Q: The target is Zonadhesin-like from Petromyzon marinus, possibly a single domain of it.

Target sequence: MGWEQWNGPTNTENTGPDDDFSRPGFGNYLLLDSEYNNPGTALLLESPALRSSGCLVLSFHYFLYGSAETMAINVYINKAVNGQPVWTVQGNQGEQWILARVMFPESGNVQFAIEGVRGETPESDIAVDSVCISVCEPSGKYEVVVVAVFI

Starting minibinder: GKARIYNYVKISVDEDLSPEEILELLKELFPNYTIIPEKERIENGRKVYTYFLKDKNGQEIDLEVFVIPRENQ

Co-folded model of the target and the binder:
């Protein structure tokens, strides 16, 4: 139970990707496996607490393919006090990796969280890859990218 | 099962950074952590710096920092 590091096709037919986005055939992705998670289970991937100097963007690729209508991905910033995500997608998005970008266009403390919600049927594998946090408009002699999330 | 998450920072540079410059960038990015340098190593011809990040609640994160040349981005 939990997000798993996976490669290649998922175990459940008609859901999930056949390979990762970043390095097909060579890399791994994070999987919410419907076989090992009960319907309605929500799993979080949380960033460290970070300091924005003006604008940070969370980007990731997601694969949300299957017949479950209630499978979803939600993104939260600073665990919003009203419990509402700042970005969400629900249901089948086709057999494809899709880029998400979620901006925190302010200075200050920030924590991003990606939530996967297992749908009502087994056809609800959820995959994410290439999760990173970077400045929105890189400048100067370097760019810092954080690729650290933990459960 | 527990997920295995790689905790790292990638710094893309036009010119190499000193360990002191890297530490200052990390302090700016992670202001709520005490950052403790641990070690350096060479991996695939690149320096990799290891740090402990400790928050005020006693949680610790092992962090690897890779410094690489800026690529077409």

How does the starting design sit?

A: Its first strand pairs with a target strand, binder Y8, K10 and S12 making backbone hydrogen bonds to target V147, V145 and E143. Binder L29, F30, P31 and Y33 cover the target loop from P48 to R51. All structures and binding effects here are computed predictions, not measurements. Each design makes swaps in the incumbent, the best binder so far.

Q: What about S to V at position 12 and L to D at position 17?

A: S12 pairs with target E143, while L17 has no consistent contact. The design underperforms in silico and has no reliable pose, so contacts cannot explain why.

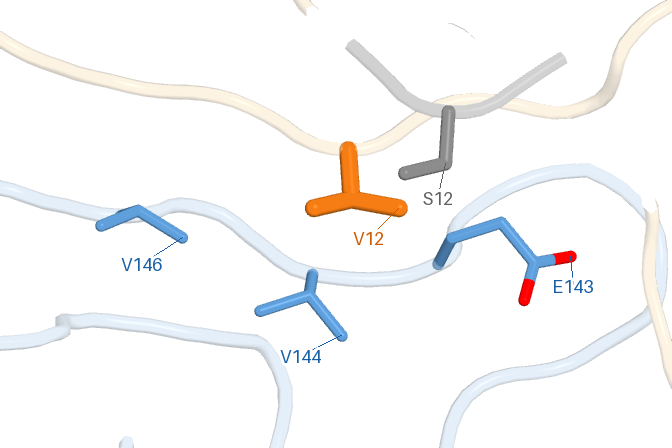
S to V at position 12 near target E143, V144 and V146, with the old side chain gray, the new orange and target residues blue. In every panel, a dashed line is a polar contact in that particular model; the text goes by what most predictions agree on, which may be fewer bonds.

Q: And I to L at position 5 with F to W at position 30?

A: I5 rests against target L30 and F150, and binder F30 against target P48 and L50. The pair is predicted to be deleterious, leaving the placement uncertain. Both swaps remain hydrophobic, so shape may matter.

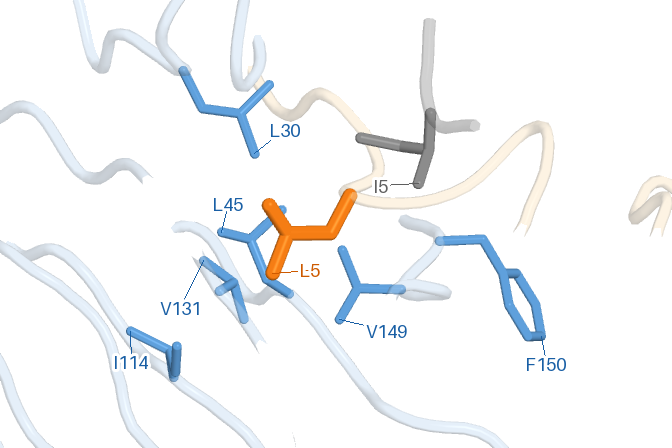
I to L at position 5, overlaid on the earlier pose near target L30, L45 and F150.

Q: K to Q at position 2 and R to Y at position 4?

A: K2 has no lasting contact, and R4 grazes target Q5. This design is inferior by the score. It loses positive charge, but without a dependable pose the cause is unclear.

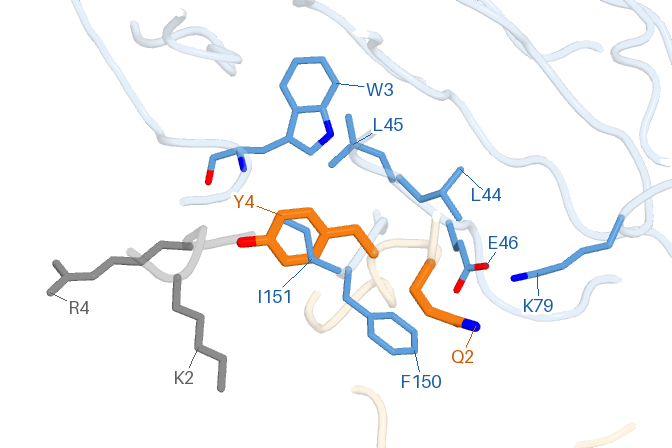
The swaps at positions 2 and 4, overlaid on the earlier pose near target W3, F150 and I151.

Q: K to Q at position 10 and I to E at position 68?

A: K10 pairs with target V145, and I68 has no regular partner. The swaps are predicted to be neutral, so the start remains the incumbent. Q10 keeps the backbone bond and E68 stays uninvolved, suggesting that this pose asks little of either side chain.

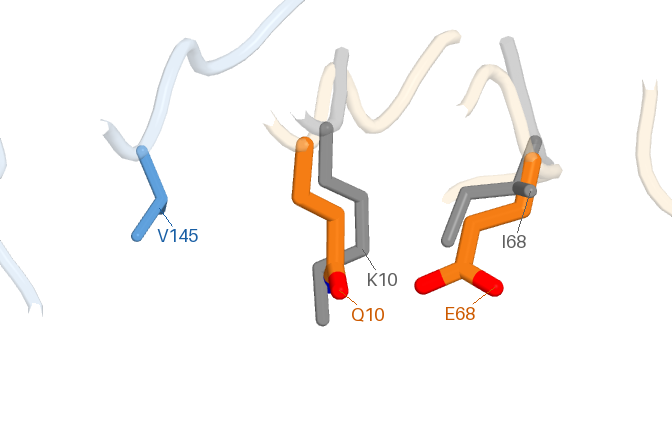
The swaps at positions 10 and 68, with target V145.

Q: How about D to S at position 14 and D to P at position 16?

A: D14 touches and backbone-bonds target K141, while D16 has no stable contact. The modelled interface improves greatly, and this becomes the incumbent. S14 brushes target G140 to Y142, and P16 rests on Y142.

The pose shifts, too. The original backbone bonds of binder Y8, K10 and S12 disappear, while N7 now pairs with target A148 and Y8 with target V131. Proline may stiffen the loop and suit the aromatic ring, but neither swap can be credited alone.

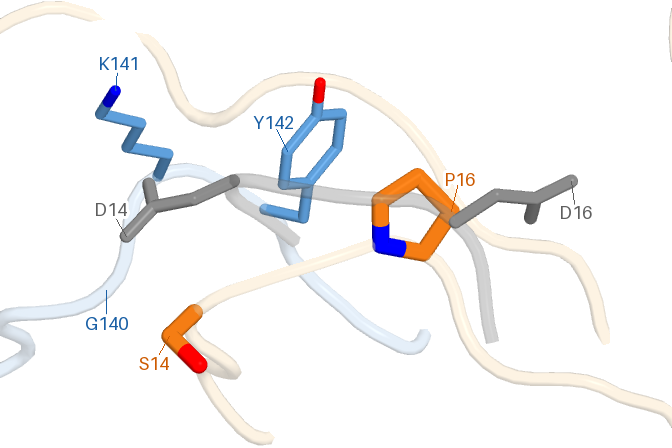
The swaps at positions 14 and 16 near target G140, K141 and Y142, with the old binder overlaid on the new pose.

Q: R to K at position 4 and K to G at position 10?

A: R4's backbone bonds to target Q5. K10 now lies against target C132 and E143 and pairs with I133 and V135. The design underperforms badly in silico. K4 meets target V149, and G10 keeps only the backbone bonds. Glycine plausibly costs both packing and strand rigidity, though the other swap may contribute.

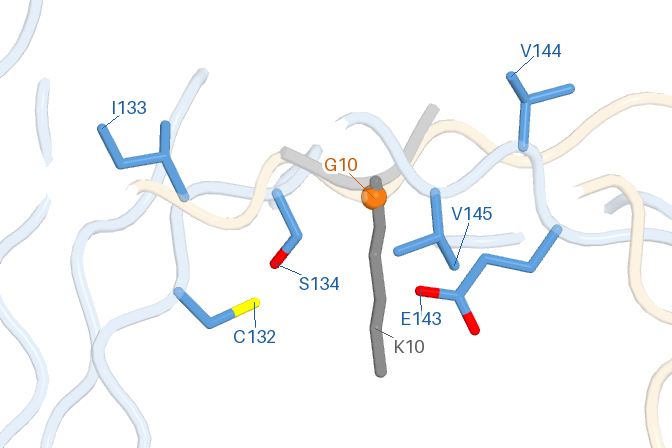
K to G at position 10 near target C132, I133 and E143.

Q: V to L at position 13 and L to P at position 29?

A: V13 pairs with target K141 and Y142 and touches V144. L29 touches target L50 and backbone-bonds R51. The result is far less likely to bind, by the model, and no trustworthy pose emerges. Proline lacks a backbone NH and may disrupt the binder's helix.

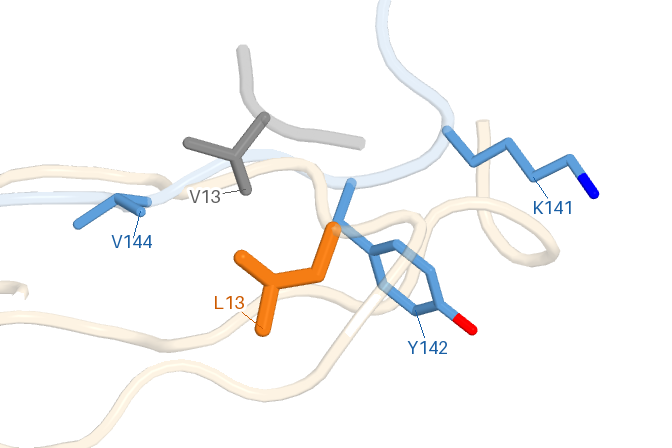
V to L at position 13, overlaid on the earlier pose near target K141, Y142 and V144.

Q: What of L to Y at position 26 and R to N at position 70?

A: L26 skims target V146, while R70 packs and hydrogen-bonds along target P138 to E143. This design is far inferior by the score, with its placement unresolved. Asparagine may be too short to span that loop, or tyrosine too bulky for its site.

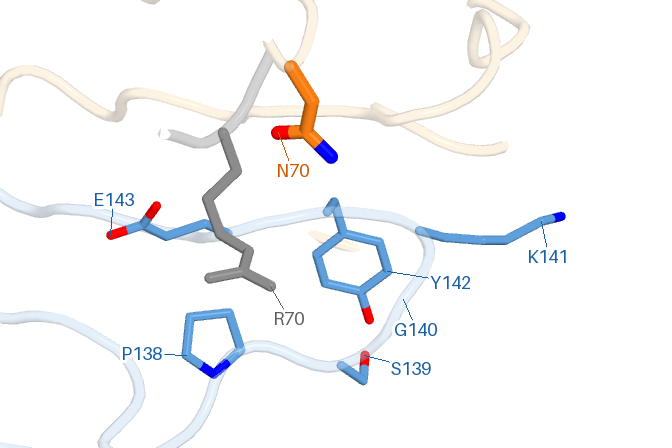
R to N at position 70 beside target P138 to E143.

Q: K to A at position 10 and V to W at position 67?

A: K10 lies against target C132 and E143, and V67 against target Y142 and V144. The modelled interface deteriorates sharply. The binder slips back toward its starting alignment, with A10 pairing with target V145 and W67 finding no steady partner. As with glycine, shortening K10 may undermine the newer pose, although tryptophan's bulk could also be responsible.

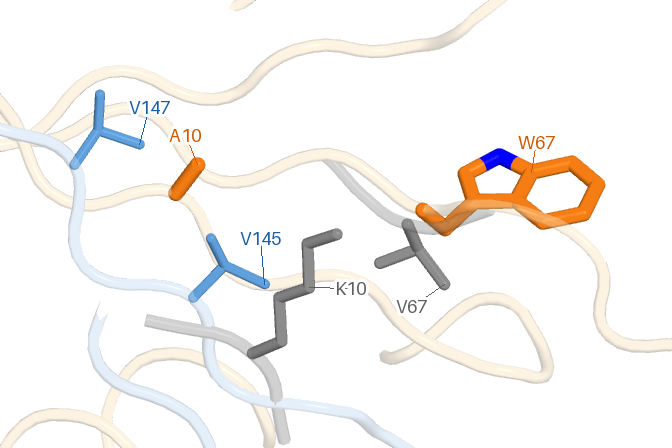
The swaps at positions 10 and 67 near target V145 and V147, with the old binder overlaid on the new pose.

Q: N to L at position 7 and I to T at position 36?

A: N7 has only its backbone pairing with target A148, and I36 has no regular contact. The design strongly outperforms the incumbent in silico and replaces it. L7 keeps the pairing and nestles among target S47, P48, V131 and I133, while binder I61 gains target P48. T36 stays uninvolved. Filling that largely hydrophobic patch is the likely benefit, though the swaps are not tested separately.

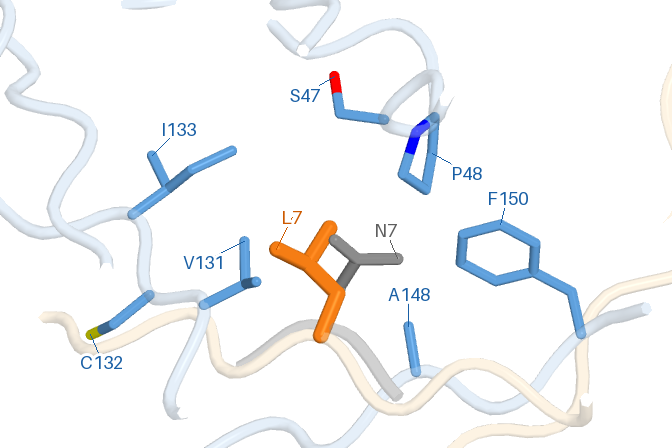
N to L at position 7 among target S47, P48, V131 and I133.

Q: A to L at position 3 and L to K at position 26?

A: A3 touches target E4, and L26 now sits against target V146. The pair is predicted to be strongly deleterious. L3 adds target Q5, but K26 loses its contact, perhaps because a charge suits that nonpolar surface poorly.

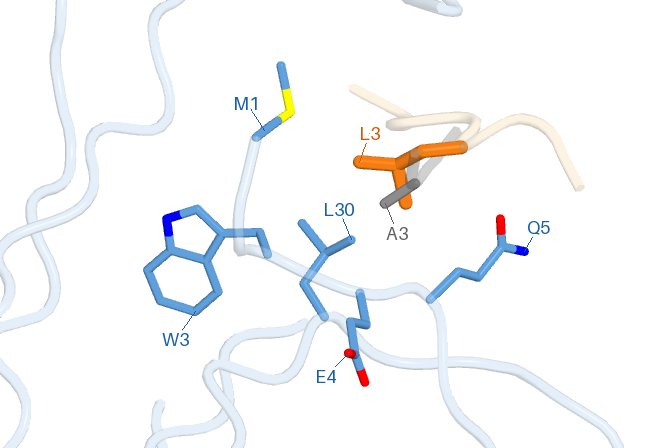
A to L at position 3 near target W3, E4 and Q5.

Q: And L to K at position 7 with I to E at position 68?

A: L7 fills the patch around target P48 and I133. I68 now pairs with target E143 and touches V145. By the model, binding becomes much less likely. K7 touches target V131 and F150 but loses S47, P48 and I133. E68 keeps its contacts but brings negative charge close to target E143. That repulsion may make a swap tolerated in the starting pose costly here, alongside the lost packing.

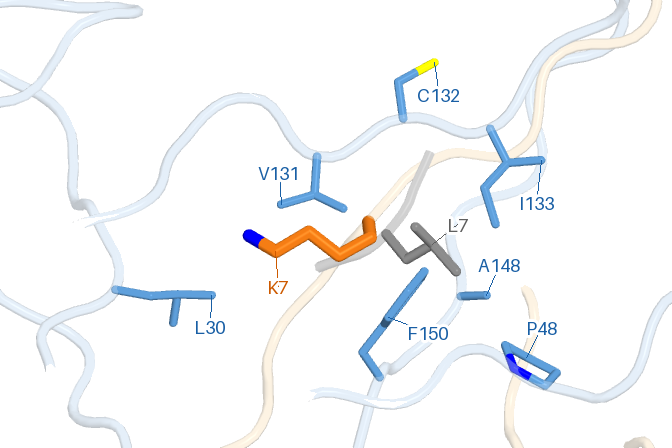
L to K at position 7 near target P48, V131, I133 and F150.

Q: G to N at position 1 and L to Y at position 63?

A: G1 grazes target W3 and E4, and L63 rests on target V146 and A148. The modelled interface deteriorates greatly. N1 brushes target M1 and W3, Y63 loses its hold, and binder L26, Y33 and I61 also shed contacts. Tyrosine is probably too large for leucine's space.

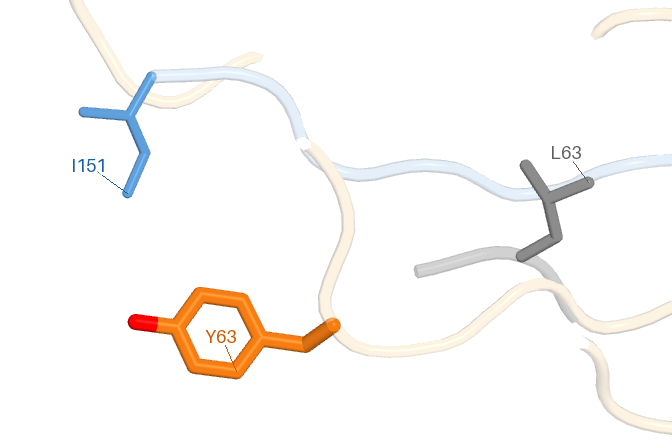
L to Y at position 63 with target I151, the old binder overlaid on the new pose.

Q: I to P at position 61 and I to L at position 68?

A: I61 touches target P48, A148 and F150, and I68 touches target V145. This design is inferior by the score. P61 loses target P48, while L68 keeps its backbone bond but loses target V145. Both replacements favor strands less than isoleucine does, which may compound the lost packing.

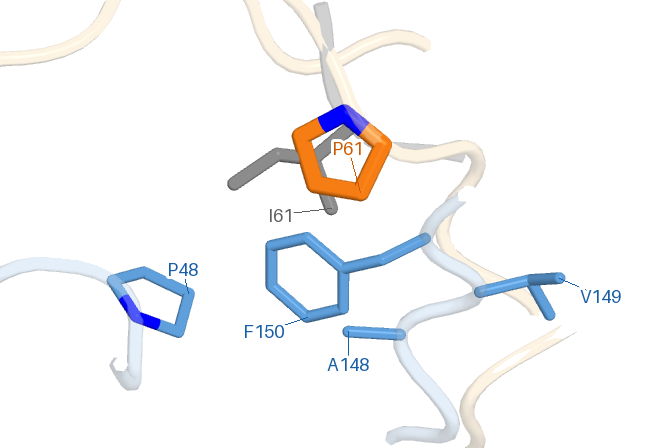
I to P at position 61 near target P48, A148 and F150.

Q: S to T at position 12 and P to A at position 31?

A: S12 touches target P138 and bonds to the backbone of S139, while P31 meets target R51. The design is about level by the score, so the incumbent stays. T12 drops the hydrogen bond, but both new residues keep their packing partners, which may be enough.

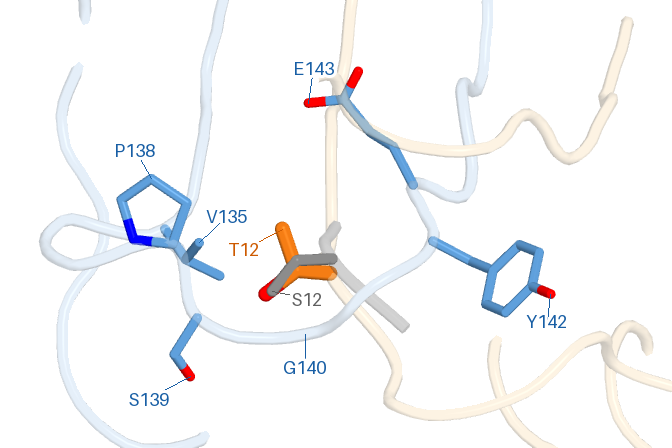
S to T at position 12 near target P138 and S139.

Q: V to I at position 9 and L to F at position 29?

A: V9 pairs with target V146, and L29 engages target L50 and R51. The predicted effect is neutral, and neither swap is kept. Those contacts persist and F29 adds target L56, but binder L26 and F30 lose target V146, so gains and losses may cancel.

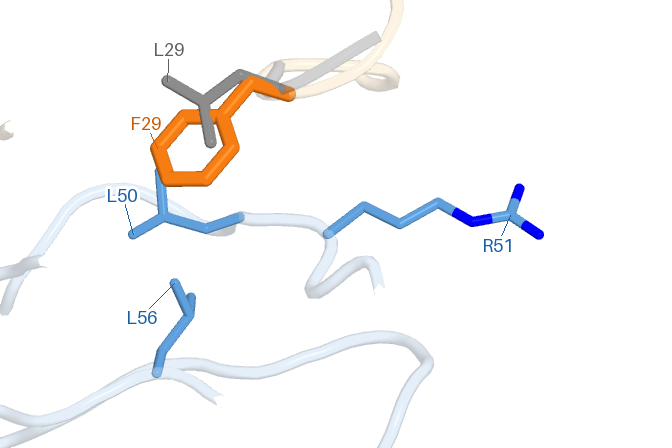
L to F at position 29 near target L50, R51 and L56.

Q: Which design is best overall?

A: It carries D to S at position 14, D to P at position 16, N to L at position 7 and I to T at position 36, and it far outperforms the start in silico.

Its sequence: GKARIYLYVKISVSEPLSPEEILELLKELFPNYTITPEKERIENGRKVYTYFLKDKNGQEIDLEVFVIPRENQ

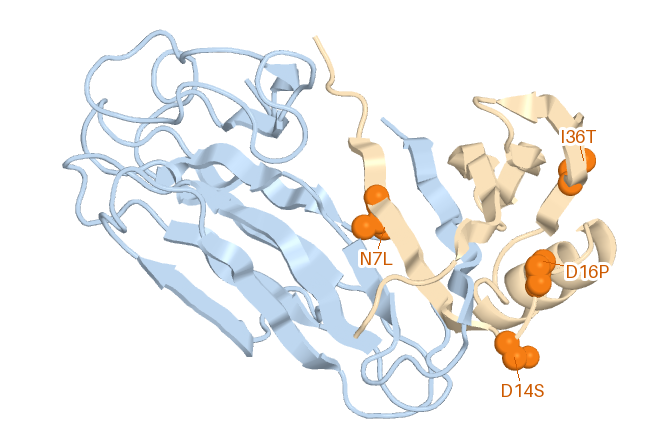
The final complex, with the target pale blue, the binder pale orange and side chains changed from the start as orange spheres.

Q: What does this target want from a binder?

A: The predictions favor backbone pairing on both sides of target strand K141 to F150, through binder residues 5 to 13 and 62 to 70, with binder Y8 and K10 also pairing along target V131 to V135.

They favor aliphatic side chains around that framework: binder L7 by target P48, V131 and I133, binder L26 and L63 on target V146, and branched I5, V13, I61, V67 and I68. At the edges, they favor binder P16 on target Y142, long side chains at K10 and R70, and leucine or phenylalanine at position 29 against target L50.

Paired swaps leave individual blame uncertain, but the predictions argue against charge at binder positions 7, 26 and 68 in this pose, large aromatics at 26, 63 and 67, shortening at 10 and 70, and proline at 29 or 61.